User: The target is a phage protein with this sequence: MLDLTAINANLYQIKMADGETLTLKRPTQALFESIIKIGELSKNSTDSKVMEQVMEIFCRILNRNTSNKSFTLGELQDDYDFTVALMVIGDYMKYYADEITAKVNFQVAQ

The starting minibinder is: DEEEEEEDLELLAAVRRRPGSMSLSSVIDTVKRILRRRPARGDHGSPPSRRISIEAARVMIEAFALDYRQRLRAALQ

Folding the sequences together gives this model.
């Protein structure tokens, strides 16, 4: 049975530097495809290109918020260093990747 | 500091040489540990070197791409 109330449950949360907590929706297919494409091109990409793409992914992740906030790449490049962006990306993607794995394992075990 | 950086770079390079040797979750945990270690050494909280940060980024995004391809393949089988 599809339970539509579960679609919005267990969303990722991040506490921003200003102390405000943002709730971030699951990655869209377009976001997943963007990260995958960047990973496939990584060995042929310059360091500068990789850094730019990381910050773009970070921006798209924060714009998945449920608070009607809009972030721009420029403001995030001014406000956050590259290491912070990486940690956020990693944590966000692990959270939702683990969710997918749990659903598959649960179905198999049934 | 230079010995630790070289060890971290070698670890990241080893992950890249053997795609799929670690789960995505393990790769992300490793990257986060390496990135946090520099500030957590207790002296100045210096950020990781540019070399470390960029290599960590490549490790992580390549792992995402591999994990997705594996999930897509499984779904199409």
């Amino acid at each position: 049975m599809l339970d539509l109330t579960a679609i919005n449950a267990n969303l990722y949360q991040i506490k921003m530097a200003d102390g405000e907590t943002l709730t971030l929706k699951r990655p869209t297919q377009a976001l997943f495809e963007s990260i995958i494409k960047i990973g496939e091109l990584s060995k042929n990409s310059t360091d500068s290109k990789v850094m730019e793409q990381v910050m773009e992914i970070f921006c798209r992740i924060l714009n998945r918020n449920t608070s009607n906030k809009s972030f721009t790449l420029g403001e995030l490049q001014d406000d956050y260093d590259f290491t912070v962006a990486l940690m956020v990306i990693g944590d966000y993607m692990k959270y939702y990747a683990d969710e997918i794995t749990a659903k598959v394992n649960f179905q198999v075990a049934q | 500091d230079e010995e630790e950086e070289e060890e971290d770079l070698e670890l990241l390079a080893a992950v890249r040489r053997r795609p799929g040797s670690m789960s995505l979750s393990s790769v992300i945990d490793t990257v986060k540990r390496i990135l946090r270690r520099r500030p957590a050494r207790g002296d100045h909280g210096s950020p990781p070197s540019r070399r470390i940060s960029i290599e960590a980024a490549r490790v992580m995004i390549e792992a995402f791409a591999l994990d997705y391809r594996q999930r897509l393949r499984a779904a199409l089988q």

Advisor: All structures and effects on binding discussed here come from computational prediction, not laboratory measurement.

User: What does L24K+E62K do to the binder?

Advisor: It underperforms in silico, so the starting design remains the template. In the binder's third helix, E62 hydrogen-bonds to target S42, whereas lysine lies against target G39 and E40 without that bond. Position 24, in the second helix, loses a faint contact with target A97. The missing bond may matter, but the two changes aren't separated.

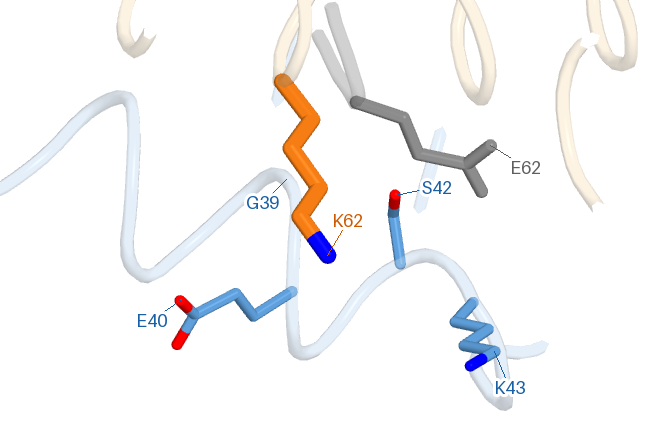
E62K beside target G39, E40, S42 and K43, with the old side chain gray, the new one orange and target residues blue. Throughout, dashed lines are the polar contacts of just the one model drawn; the text follows the consensus of the predictions, so the two can differ.

User: And I28V+D67W?

Advisor: Predicted binding is improved, and this becomes the template. Valine in the second helix keeps isoleucine's contacts with target G90 and K94. In the third helix, D67 has no stable partner, while tryptophan reaches target F32, A97 and I100. Covering that nonpolar patch is the likelier source of the gain.

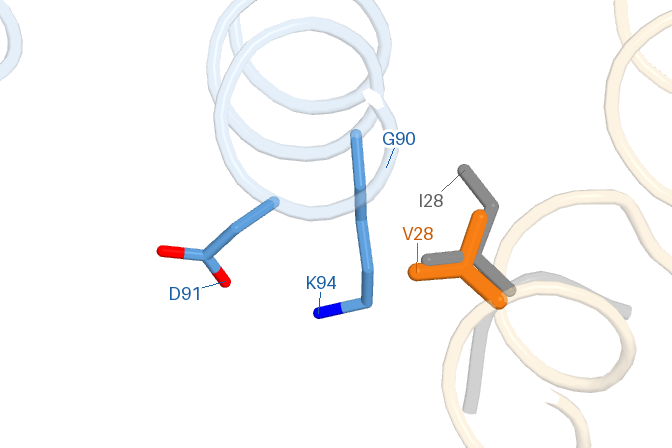
I28V with target G90, D91 and K94.

User: What about I61F+A74R?

Advisor: This variant outperforms the template in silico and replaces it. In the third helix, I61 meets target I38 and G39; phenylalanine spans target I35, I38, V54 and I89, suggesting that the ring fills a hydrophobic pocket better. Neither residue at binder position 74 makes a lasting contact.

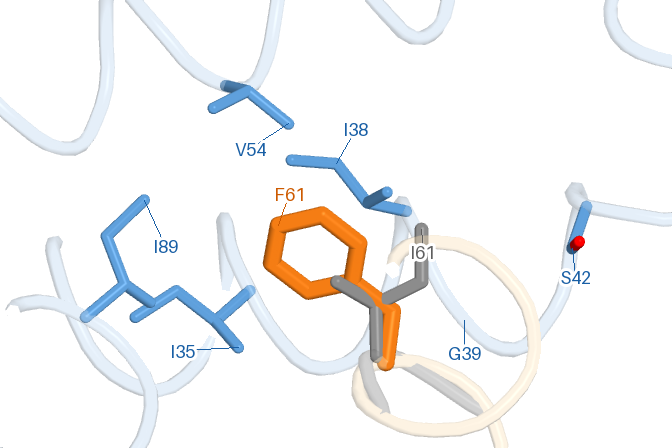
I61F among target I35, I38, G39, S42, V54 and I89.

User: How does H44E+Y68R fare?

Advisor: Predicted binding is essentially unchanged, so neither change is kept. Binder position 68, in the third helix, exchanges a hydrogen bond to target Q29 for a salt bridge to target E33, still touching I36. Binder R69 meanwhile loses its bridge to target E40, perhaps offsetting the new one. Loop position 44 stays unengaged.

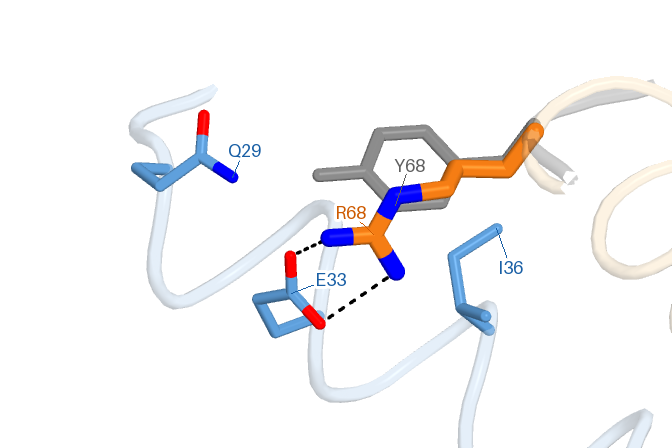
Y68R near target Q29, E33 and I36.

User: What happens with I54T+E62D?

Advisor: Predicted binding is reduced, and the template stays. Threonine in the third helix gains a hydrogen bond to target D47 but loses isoleucine's contact with target V50. Aspartate at 62 keeps glutamate's charge, yet seems too short to maintain the bond to target S42.

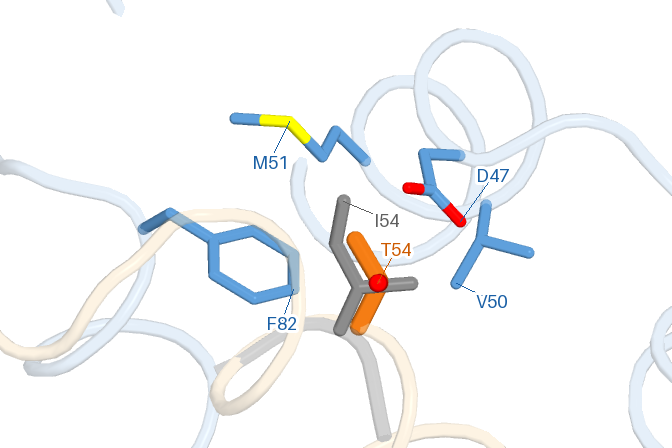
I54T with target D47, V50, M51 and F82.

User: And E62H+A65K+Y68F?

Advisor: These third-helix changes underperform in silico and are dropped. Histidine only grazes target G39, giving up the bond to S42. Lysine adds target E40 to alanine's contacts, though without a salt bridge. Phenylalanine still meets target I36 but lacks the hydroxyl for bonding to Q29. Either lost bond could contribute.

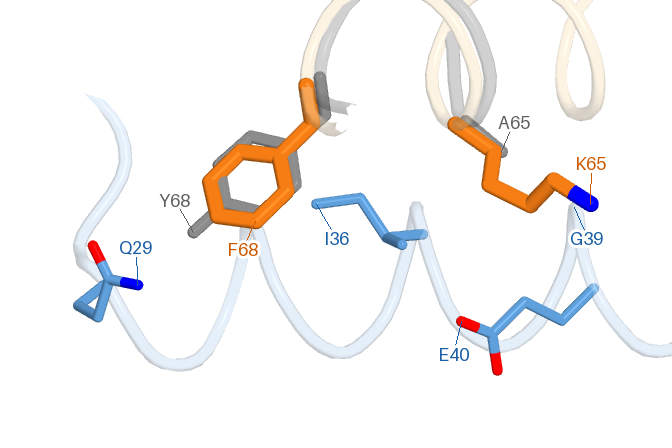
A65K and Y68F alongside target Q29, I36, G39 and E40.

User: What does S25W+R69K do?

Advisor: The pair reduces predicted binding and is not adopted. Tryptophan in the second helix extends serine's contact with target K94 to D98 and T101, a polar surface that may offer it little reward. In the third helix, lysine keeps the positive charge but loses arginine's salt bridge to target E40.

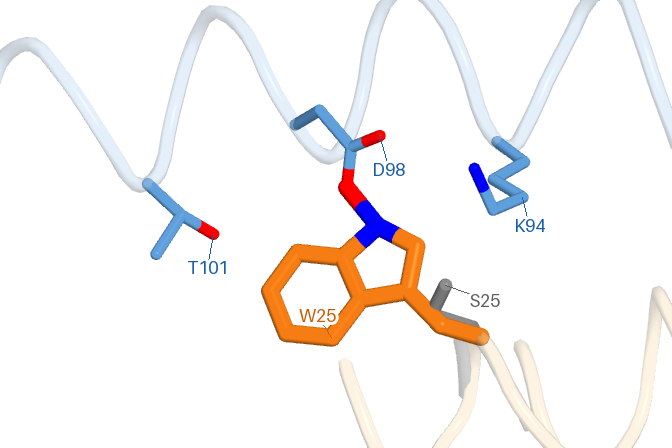
S25W beside target K94, D98 and T101.

User: How about A56V+M60N?

Advisor: Predicted binding is sharply reduced, so the template stands. In the third helix, M60 lies across target L86, I89 and G90, while the shorter, polar asparagine hardly reaches them. Valine fits more closely against target L86, but binder A57 loses its contact there. Stripping a nonpolar side chain from this hydrophobic surface is the probable cost.

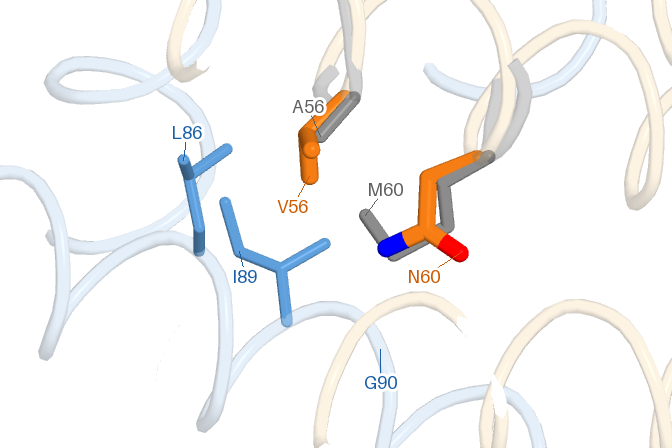
A56V and M60N with target L86, I89 and G90.

User: And P39L+H44E?

Advisor: This one outperforms in silico and becomes the template. P39, in the second helix, has no stable contact, whereas leucine covers target T83, V84 and M87. Binder S53 also gains a hydrogen bond to target T83. The loop's E44 now sits against target D81, an unfavorable pairing of like charges, so leucine more plausibly drives the gain.

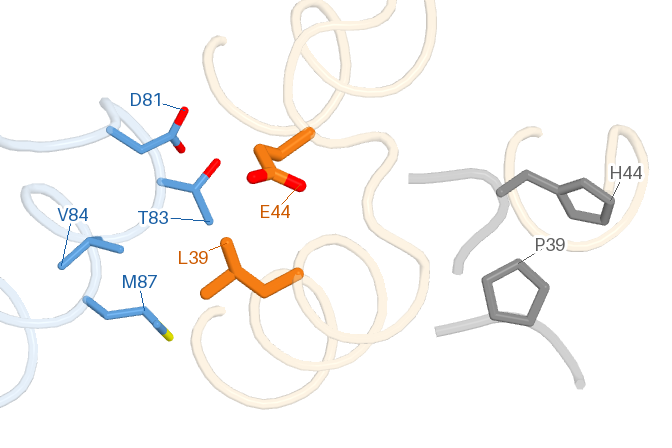
P39L and H44E near target D81, T83, V84 and M87, with the old binder laid onto the new pose.

User: What comes of L39V+S53D+F64Q?

Advisor: It underperforms in silico and is set aside. The shorter valine only brushes target T83 and M87. In the third helix, aspartate preserves serine's contacts with target F82 and T83, while glutamine loses target F32 and puts a polar group against I35 and M93. Weaker hydrophobic packing could explain the decline.

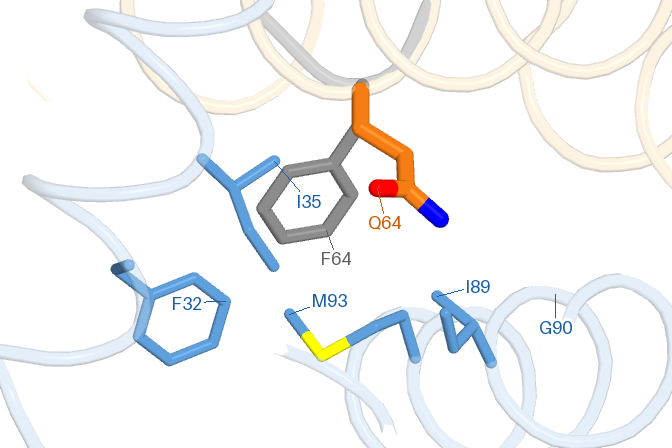
F64Q among target F32, I35, I89, G90 and M93.

User: What about R16P+L35K+F61W?

Advisor: Predicted binding is greatly reduced, and the template is retained. No reliable bound arrangement emerges, so explanations are tentative. Proline may disrupt the first helix, where R16 skims target S42 and K43. Lysine puts charge where the second helix's L35 meets target T83, L86 and M87. Tryptophan may overfill the pocket holding binder F61.

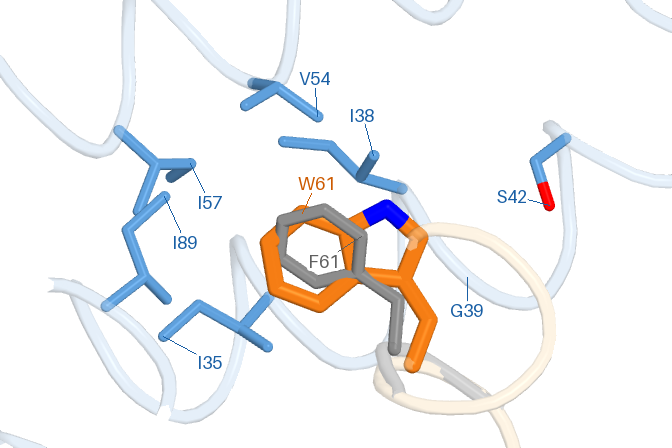
F61W with target I35, I38, G39, S42, V54, I57 and I89.

User: And K32L+Y68R+R71I?

Advisor: Together they improve predicted binding, giving a new template. Leucine in the second helix gives up a salt bridge to target D91 but rests against M87 and D91. In the third helix, R68 bridges to target E33, again as binder R69 loses target E40, and position 71 shifts from target I100 to T101 and V104. Binder D29, W67 and R74 gain polar links to target K94, T101 and N105, respectively. The added nonpolar packing may help, though no change is isolated.

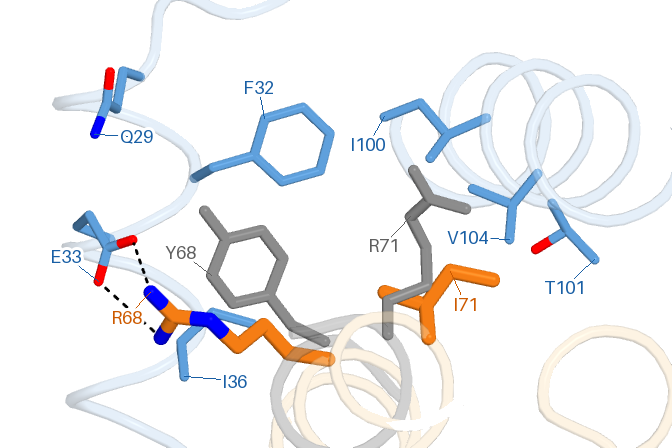
Y68R and R71I with target Q29, F32, E33, I36, I100, T101 and V104.

User: How does P19E+S53L+E62D do?

Advisor: Predicted binding is reduced, so none is kept. Leucine at 53 touches target F82 and T83 but cannot make serine's hydrogen bond to T83. Aspartate at 62 again loses the bond to target S42. Binder loop position 19 has no stable contact either way, which points toward the lost bonds.

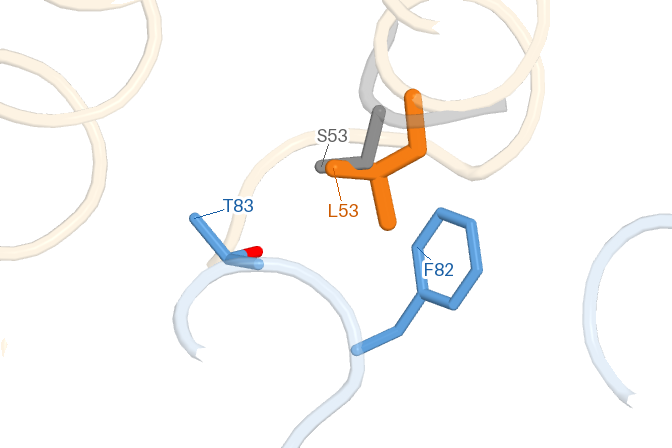
S53L against target F82 and T83.

User: And S53L+W67D+I71A?

Advisor: The variant underperforms in silico, leaving the template in place. Leucine again forfeits the bond to target T83. Aspartate at 67 gives up tryptophan's hold on target F32, I100 and T101, barely reaching A97, and alanine at 71 loses target T101 and V104. Uncovering this patch probably contributes.

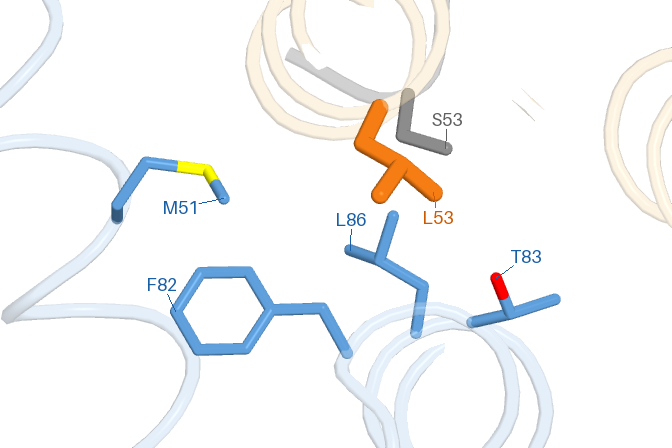
S53L near target M51, F82, T83 and L86.

User: What does R16A+L24Y give?

Advisor: Reduced predicted binding, so it is discarded. Alanine removes only faint contacts with target S42 and K43, and tyrosine sits more firmly on target A97 than leucine does. These local contacts don't explain the result well, although binder E62, A65 and W67 each lose some packing.

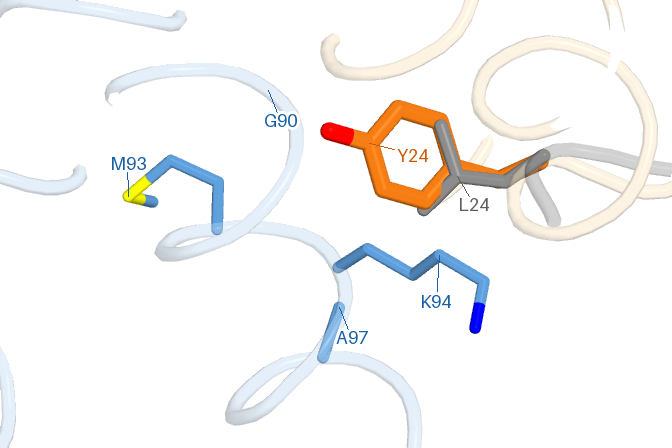
L24Y beside target G90, M93, K94 and A97.

User: What about E55L+M60Q?

Advisor: It underperforms badly in silico, with no dependable bound structure, and the template holds. Binder E55, in the third helix, has no stable target contact, whereas M60 covers target L86, I89 and G90. Both polar replacements of M60 accompany large predicted losses, implicating the methionine, though neither comes alone.

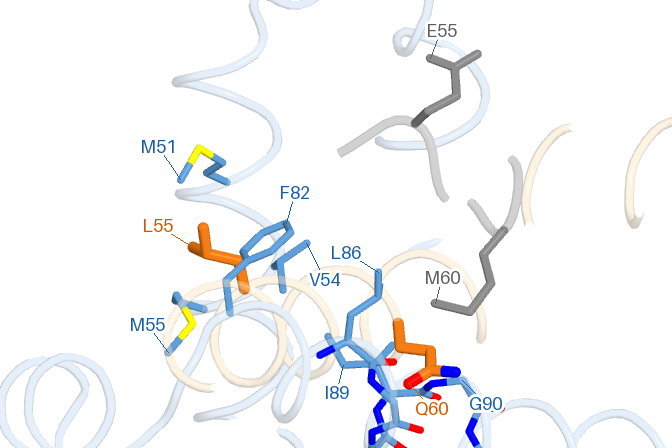
E55L and M60Q, laid onto the earlier design's pose, with target M51, V54, M55, F82, L86, M87, V88, I89, G90 and D91.

User: Which design is best overall?

Advisor: The one carrying I28V+K32L+P39L+H44E+I61F+D67W+Y68R+R71I+A74R, which far outperforms the start in silico and has a confidently predicted interface.

Its sequence is: DEEEEEEDLELLAAVRRRPGSMSLSSVVDTVLRILRRRLARGDEGSPPSRRISIEAARVMFEAFALWRRQILRRALQ

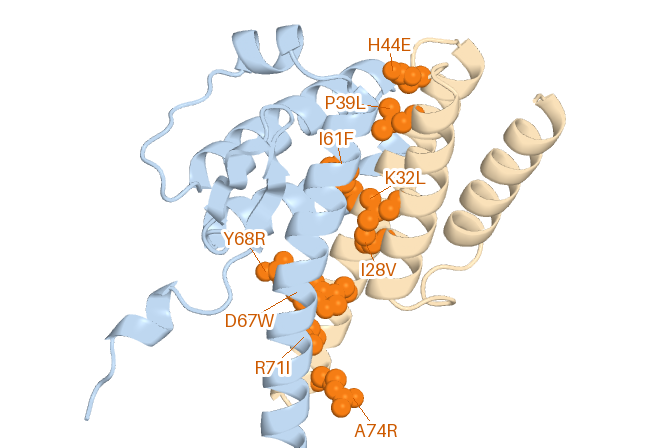
The final complex, with the target pale blue, the binder pale orange and side chains that differ from the start as orange spheres.

User: What does this target want from a binder?

Advisor: The predictions favor broad hydrophobic coverage by the binder's second and third helices. At the center, they favor methionine at 60 against target L86 and I89, and phenylalanines at 61 and 64 around target I35, I38, V54 and M93. Binder L32, L35 and L39 cover the surface around target M87, I54 meets target M51 and F82, and W67 and I71 extend over target F32, A97, I100 and V104.

Around that core, the favored designs keep well-placed polar groups: binder S53 to target T83, E62 to target S42, and salt bridges from binder D29, R58 and R68 to target K94, D47 and E33, respectively.

Since changes always come in groups, individual preferences are inferred. The predictions argue against polar or charged residues at binder positions 35, 60 and 64, smaller ones at 39, 67 and 71, and possibly tryptophan at 61. They also favor keeping E62, as every variant replacing it, even with aspartate, loses the bond to target S42 and underperforms in silico.